# Reading an antibody interface on the enamine deaminase RidA

This site on RidA, an enamine deaminase from Pseudomonadota, poses a problem of mixed chemistry. Its helices and loops place hydrophobic side chains beside amides, charges and exposed backbone. A binder has to cover the greasy parts without burying polar groups that then lack a partner.

Target sequence: MVHKRNNPKSVSIPQNYYQSVEVEEGARFLFVAGQTGVALDGSVADGIEEQSKQAFSNMVNILSASGYGLEDVVFMKTFLVSRQDREKYQKVRASIWGDNKPASTFLIVSGLASPDYLVEVECIAAKKF

Starting antibody Fv: VH: QVQLVQSGAEVKKPGASVKVSCKASGYTHIAYYMHWVRQAPGQRLEWMGWILMLEPNTRYSQKFQDRVTITRDTSTTTAYMELSSLRSEDTAVYYCALQDLFYGERTFHIWGQGTMVTVSS VL: DIVMTQSPDSLAVSLGERATINCKSSQSLFHESIGKNLLAWYQQKPGQPPNLLIYWANRLYSGVPDRFSGSGSGTDFTLTISSLQAEDVAVYYCHQSLDAPRTFGGGTKVEIK

Here is the predicted structure of the unmutated complex.
Amino acid sequence: MVHKRNNPKSVSIPQNYYQSVEVEEGARFLFVAGQTGVALDGSVADGIEEQSKQAFSNMVNILSASGYGLEDVVFMKTFLVSRQDREKYQKVRASIWGDNKPASTFLIVSGLASPDYLVEVECIAAKKF
Amino acid sequence: QVQLVQSGAEVKKPGASVKVSCKASGYTHIAYYMHWVRQAPGQRLEWMGWILMLEPNTRYSQKFQDRVTITRDTSTTTAYMELSSLRSEDTAVYYCALQDLFYGERTFHIWGQGTMVTVSS
Amino acid sequence: DIVMTQSPDSLAVSLGERATINCKSSQSLFHESIGKNLLAWYQQKPGQPPNLLIYWANRLYSGVPDRFSGSGSGTDFTLTISSLQAEDVAVYYCHQSLDAPRTFGGGTKVEIK
Repeated sequence: MVHKRNNPKSVSIPQNYYQSVEVEEGARFLFVAGQTGVALDGSVADGIEEQSKQAFSNMVNILSASGYGLEDVVFMKTFLVSRQDREKYQKVRASIWGDNKPASTFLIVSGLASPDYLVEVECIAAKKF
Repeated sequence: QVQLVQSGAEVKKPGASVKVSCKASGYTHIAYYMHWVRQAPGQRLEWMGWILMLEPNTRYSQKFQDRVTITRDTSTTTAYMELSSLRSEDTAVYYCALQDLFYGERTFHIWGQGTMVTVSS
Repeated sequence: DIVMTQSPDSLAVSLGERATINCKSSQSLFHESIGKNLLAWYQQKPGQPPNLLIYWANRLYSGVPDRFSGSGSGTDFTLTISSLQAEDVAVYYCHQSLDAPRTFGGGTKVEIK
């Protein structure tokens, strides 16, 4: 099942996300809690690149546990604590999705739940099983 | 077009180690598991372990856990499987197999061509 | 470890006739969260790696001819080739992805009668 991803001509065409994603009728939703750069053993990865890879690894493993794949992600939010980390984060993100990007919100926030966290990502997935 | 290209055949003596490479050509993302599966002559396929290319999370079959190390290099899109303390029963074709996490099916979507490893005295 | 048992070990089928391969697992392959049986079928021709045919017991993989079909649930599964073609001569393996270690059946060699 493939959701319809849109960039209408009436708005700008983004590089790292789609303006909208339409969910197919009868799809089952999965809400993935925000993921940080914390590994299974509780350690926090060093720096924005490794924290971003860890956070996405956590997200992918949660999706896989319920039979969802990255193609099923329809919406994603990104929270960074430093504007300086934006380029490095976006490079990691691009290596994950390629052309099959979700709709997205990206924010710079004053902090996350721990001062060690540089990034948090959450998503919504939908799939017709 | 995605292809998995493995390193060439190897002949080893008992007690040596072998390291087989598997390069994913034409892949545009790193959200996938690379699995290693071997097949001894006339025998069934035997799963050895996996690595997540995005983040080096590994899982090994208990049978091989003491002798296998799976690693990866994302800059070259290459995974490696090293098997140490080789024995004659390790003679097999070693395959890499890709489980693409774009899909939730847990299947091996793409396979390498296989690397024959022969262990003989 | 989940043991996968295939039958028969080999079979010979006339061109255009139906071939049936059975696979039994030592425990149920049903995944409660996914809601599917995590059983796949692979085809392997001599000197080649396996190719995916069927996933989730009965879903046809993209590009696979529709003469291939899968059925079954729990512990008992079947691969059917409705009208055997010459290019279907191969060894067929069932595979479970419910638990690690991922395990395969012993294979079924299909030949032309």

All structures and outcomes here are computed predictions, and real binding may differ. Numbering is sequential along each chain and follows no antibody convention. Each variant is compared with the parent, the best design up to that point.

## The edges of the site and the CDR-H3 loop

The first variant pairs heavy-chain T28A with light-chain K36R. In the parent, T28 grazes target S95, while K36 packs against F129, the target's last residue. This pair confers greatly diminished predicted binding. The model finds no reliable placement for the variant, so there are no new contacts to read. The bulkier guanidinium may fit poorly beside target F129, but the lost threonine could equally be responsible.

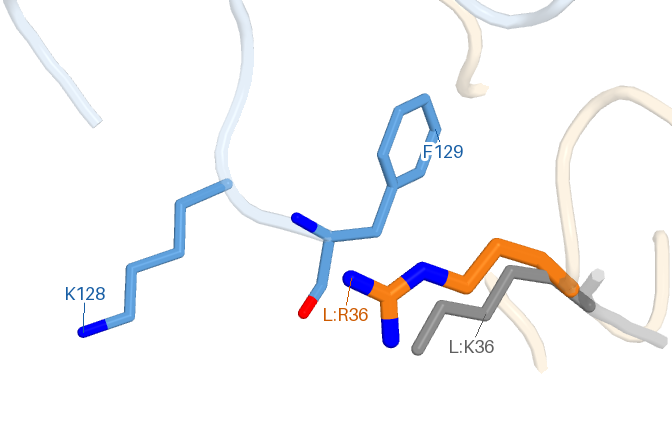
Light-chain K36R laid onto the parent's pose near target K128 and F129, with the old side chain gray, the new one orange and target residues blue. These views use one predicted model apiece and draw its polar contacts as dashes; the text follows the consensus of the predictions, so the two can differ.

Heavy-chain G104R replaces a CDR-H3 glycine that lightly touches target G67, Y68, G69 and K127. The short version: likely much worse binding. No dependable complex emerges. A glycine so near a target loop probably leaves little room for a long side chain, and a positive charge may be unwelcome beside target K127.

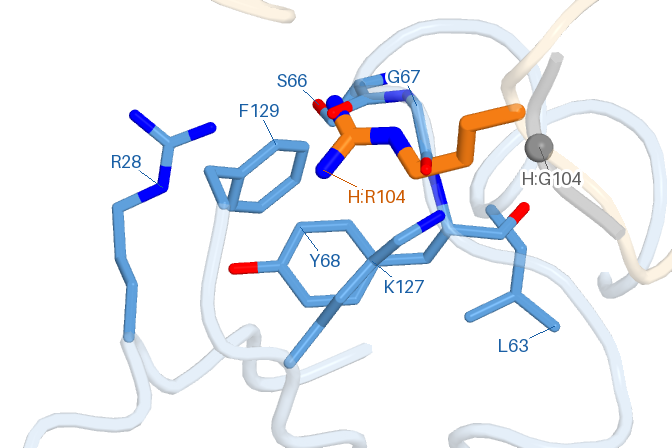
Heavy-chain G104R laid onto the parent's pose, among target residues including G67, Y68 and K127.

Heavy-chain G104T puts a smaller, neutral side chain against the same target loop. Versus the parent, it is predicted to bind far worse, again without a trustworthy pose. Charge alone therefore seems an insufficient explanation. Either space is very tight, or CDR-H3 needs a backbone conformation that glycine adopts most easily.

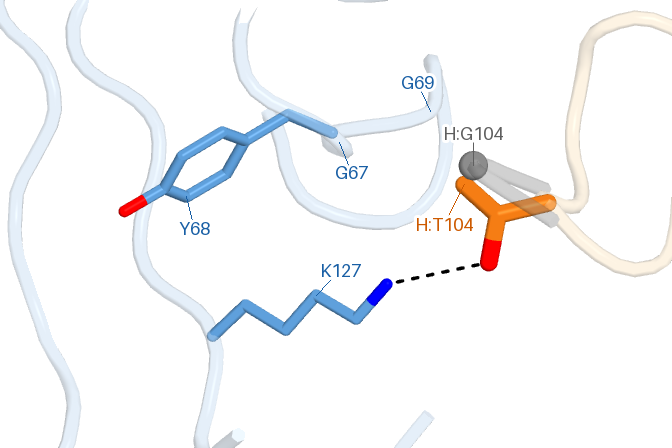
Heavy-chain G104T with target G67, Y68, G69 and K127.

Heavy-chain I30L/G104Q changes that glycine together with a CDR-H1 isoleucine whose backbone hydrogen-bonds to the backbone of target S95. Swapped into the parent, the pair severely impairs modelled binding and leaves the pose uncertain. Leucine can make the same backbone bond, so the single substitutions at 104 point to the glutamine as the likelier cause.

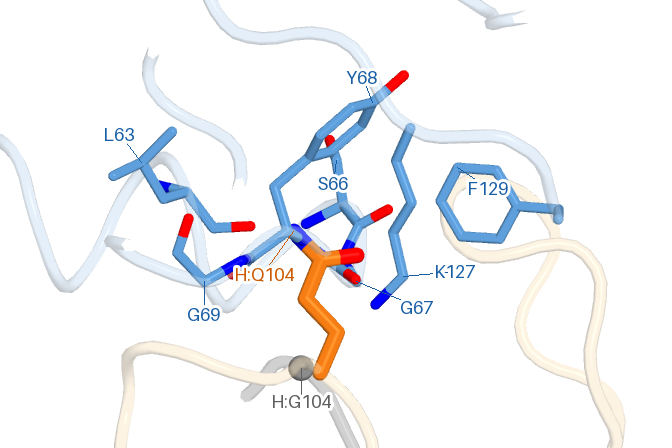
Heavy-chain G104Q laid onto the parent's pose, among target residues including G67, Y68, G69 and K127.

## CDR-H2 and CDR-L2

Heavy-chain L52Q with light-chain W56E alters two separate patches: L52 rests on target S57, and W56 on target F129. The binder carrying both is expected to underperform the parent by a wide margin. It has no convincing pose. Both substitutions trade hydrophobic surface for polar groups, and glutamate is a poor replacement for an indole against phenylalanine, but their effects cannot be separated. The starting design is still the parent.

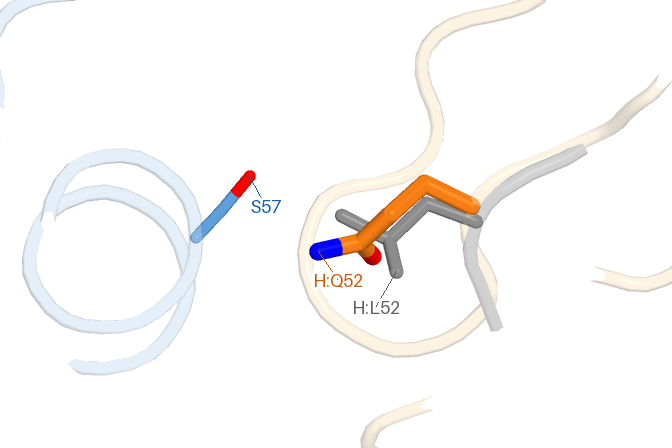
Heavy-chain L52Q laid onto the parent's pose beside target S57.

Heavy-chain E55S shortens a CDR-H2 glutamate that packs against Q54 on a target helix. By the model's reckoning, this variant is a stronger binder, and it becomes the parent. The serine only brushes target Q54 and S57, so added contact does not explain the gain. One possibility is that the glutamate pays to shed water without gaining a salt bridge, a cost that a small neutral residue largely avoids.

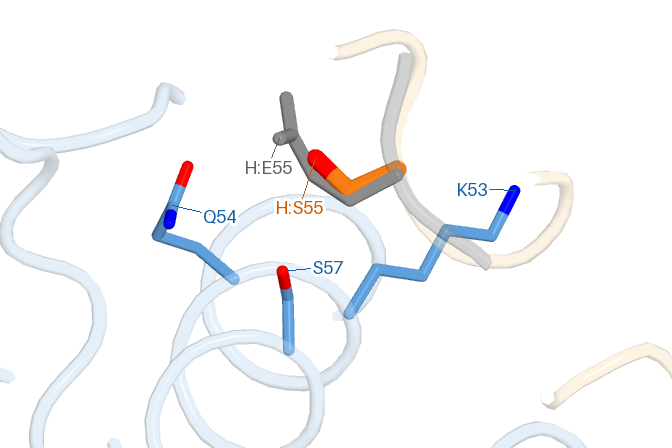
Heavy-chain E55S with target K53, Q54 and S57.

## CDR-H1 and CDR-H3

Heavy-chain I30L/F102L revisits the residue bonded to target S95 and also changes F102. That phenylalanine packs against target L70, E71 and N100 and makes backbone hydrogen bonds with the first two. The pair confers essentially no change in predicted binding, and the parent is kept. Both leucines preserve these contacts, as might be expected where the hydrogen bonds belong to the main chain. The tolerance of I30L here strengthens the suspicion that G104Q causes the loss in its earlier pairing.

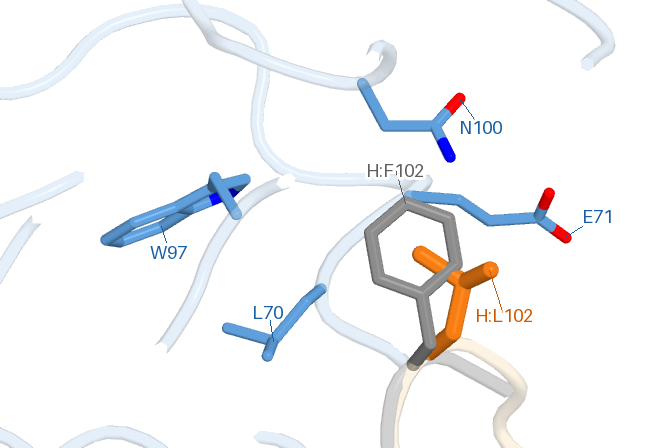
Heavy-chain F102L with target L70, E71, W97 and N100.

Heavy-chain A31I/G104Q enlarges an alanine that just reaches target L70 and I96, along with the glycine beside the target's G67–G69 loop. The likely result is far weaker binding. The model cannot settle on a complex. Isoleucine might crowd its hydrophobic neighbors, but the lost glycine could account for everything, so little can be concluded about position 31.

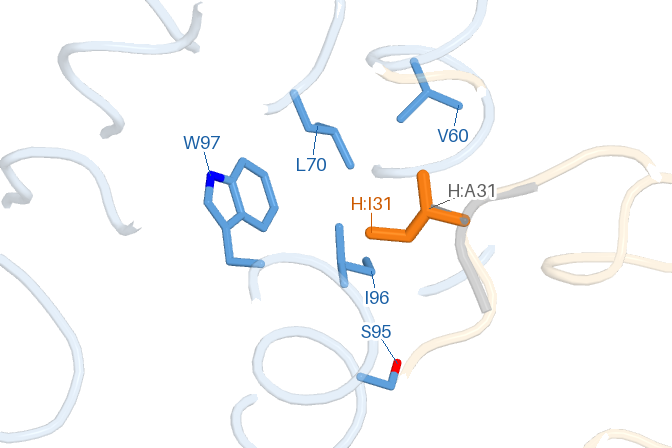
Heavy-chain A31I laid onto the parent's pose near target V60, L70, S95, I96 and W97.

Heavy-chain Y33R/Y103K exchanges two tyrosines for basic residues. Y33 hydrogen-bonds to target N61, and Y103 lies against target E71. The variant is predicted to bind better than the parent, and both substitutions are carried forward. R33 keeps a hydrogen bond to target N61, while K103 retains the packing on target E71 and adds a salt bridge. Heavy-chain F102 loses its backbone bond to target L70 in this model. The new charge pair is a plausible source of the gain, although neither substitution is tested alone.

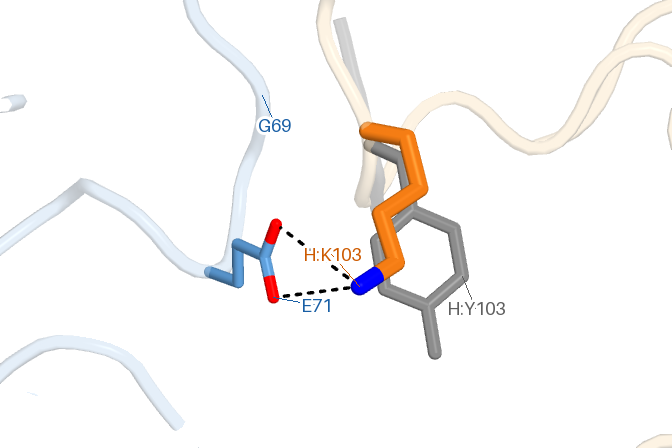
Heavy-chain Y103K with target G69 and E71.

## The loops flanking CDR-H3

Light-chain N58D changes a CDR-L2 asparagine that has no consistent contact with the target. The substitution does not appreciably alter modelled binding and is not kept. The aspartate makes no lasting contact either, so its charge is probably too remote to matter.

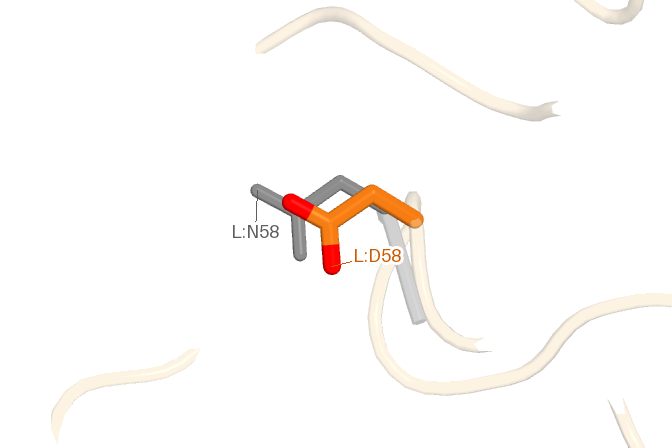
Light-chain N58D, with no target residue close enough to be drawn.

Heavy-chain H29S/N57Q replaces a histidine that packs on target I96 and an asparagine that grazes target N61. The binder carrying this pair outperforms the parent in the predictions and takes its place. S29 hydrogen-bonds to the backbone of target I96, and Q57 to target N61. The small hydroxyl seems able to approach the main chain closely, while glutamine's extra methylene may supply the reach that asparagine lacks. Either or both could produce the gain.

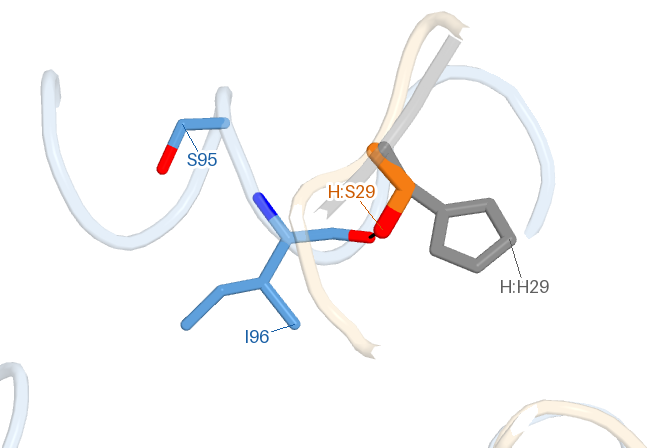
Heavy-chain H29S with target S95 and I96.

## CDR-H3 and CDR-L1

The next variant combines heavy-chain F102L with light-chain H31L. In this parent, F102 has both backbone bonds to target L70 and E71, and packs against those residues, W97 and N100. H31 makes slight contact with target A65. The model rates the variant a weaker binder, and it is set aside. L102 keeps the backbone bonds but packs only on target L70, while light-chain L31 still just touches target A65. Reduced packing may contribute, but F102L is tolerated in its earlier pairing, so H31L or the combination may be responsible.

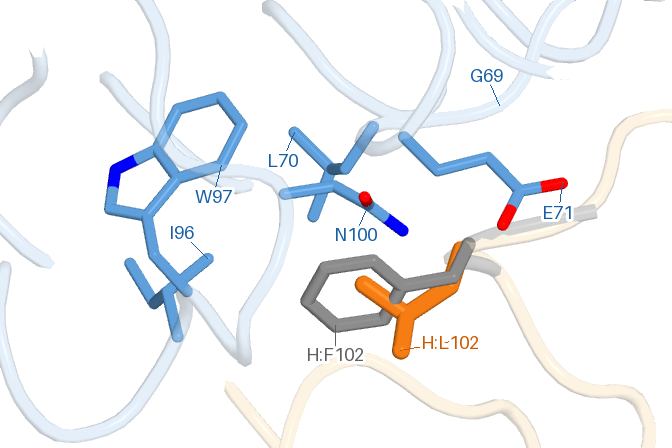
Heavy-chain F102L, from the variant with light-chain H31L, near target L70, E71, W97 and N100.

Heavy-chain F102L/R106A pairs the same leucine with removal of an arginine that hydrogen-bonds to the backbone of target S64 and A65. Judged against the parent, predicted binding is about unchanged, and neither substitution is adopted. L102 holds its backbone bonds and packs on target L70 and E71, while A106 has no stable contact. Elsewhere, light-chain I34 gains a backbone hydrogen bond to target R28, and heavy-chain I30 stops packing on target S95. These shifts may offset one another. Neither the aromatic ring nor the arginine appears indispensable, which casts more suspicion on light-chain H31L.

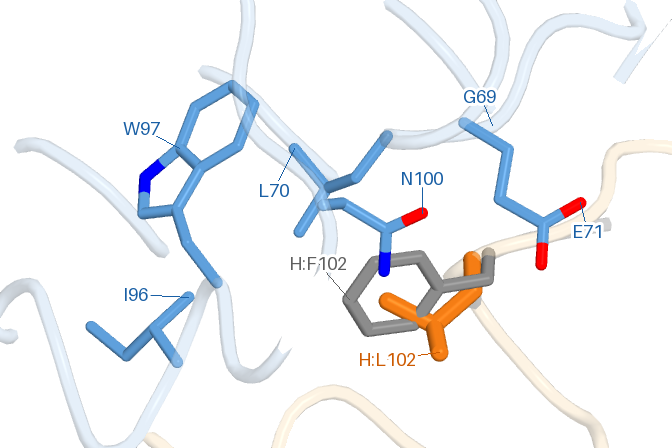
Heavy-chain F102L, from the variant with R106A, near target L70, E71, W97 and N100.

Heavy-chain K103F/G104L places hydrophobic residues where the lysine pairs with target E71 and the glycine skirts target G67–G69 and K127. In short, binding is likely far worse, and the parent stays. No credible pose is found. Phenylalanine cannot form the salt bridge, but earlier parents dock with an aromatic tyrosine at 103, so the side chain at 104 is the stronger suspect.

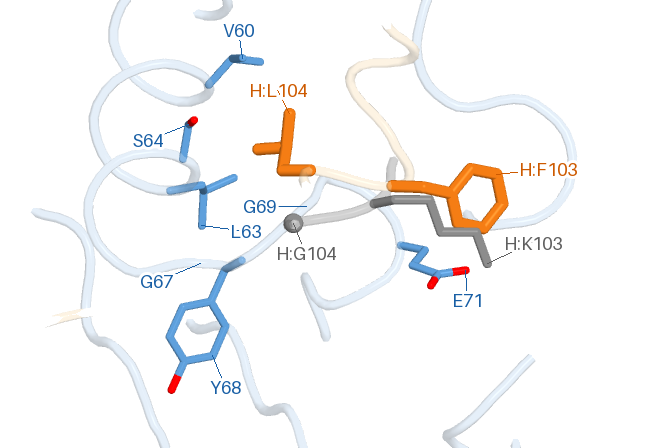
Heavy-chain K103F/G104L among target residues including G67, Y68, G69 and E71.

## The complete interface

The best design carries heavy-chain H29S/Y33R/E55S/N57Q/Y103K and the original light chain. It is predicted to bind far better than the starting design, with a confidently modelled interface in which heavy-chain S55 now hydrogen-bonds to target Q54.

Final Fv: VH: QVQLVQSGAEVKKPGASVKVSCKASGYTSIAYRMHWVRQAPGQRLEWMGWILMLSPQTRYSQKFQDRVTITRDTSTTTAYMELSSLRSEDTAVYYCALQDLFKGERTFHIWGQGTMVTVSS VL: DIVMTQSPDSLAVSLGERATINCKSSQSLFHESIGKNLLAWYQQKPGQPPNLLIYWANRLYSGVPDRFSGSGSGTDFTLTISSLQAEDVAVYYCHQSLDAPRTFGGGTKVEIK

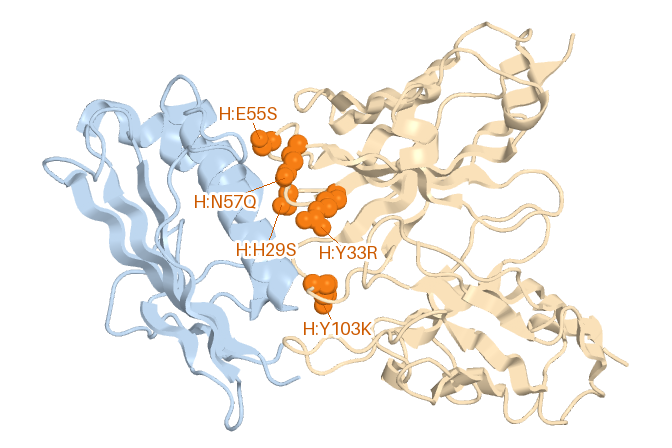
The whole final complex, with the target pale blue, the binder pale orange and side chains that differ from the start as orange spheres.

## What this target wants

The predictions favor a CDR-H3 that lies close to the target's backbone. Heavy-chain L101 and F102 bond to the main chain at target L70 and E71, with hydrophobic side chains covering target V60 and L70. Leucine can serve at 102 but offers no evident gain. At 103, the favored designs have a lysine paired with target E71. Keep glycine at 104, since every variant that replaces it is predicted to bind far worse.

Along the target helices, the favored heavy chain has a small neutral residue at 55 beside target Q54, and long hydrogen-bonding side chains at 33 and 57 for target N61. Serine at 29 reaches the backbone of target I96, and isoleucine or leucine at 30 holds the backbone bond to target S95. The preferences at 29, 33, 57 and 103 come from paired substitutions.

The modelled interface also rests on nonpolar packing: heavy-chain L52 on target S57, heavy-chain L54 on target K53, F56, S57 and I96, and light-chain I34, K36 and W56 around target F129. The predictions argue against making heavy-chain 52 and light-chain 56 polar together, and suggest caution with light-chain H31 and K36, though none of these is tested singly.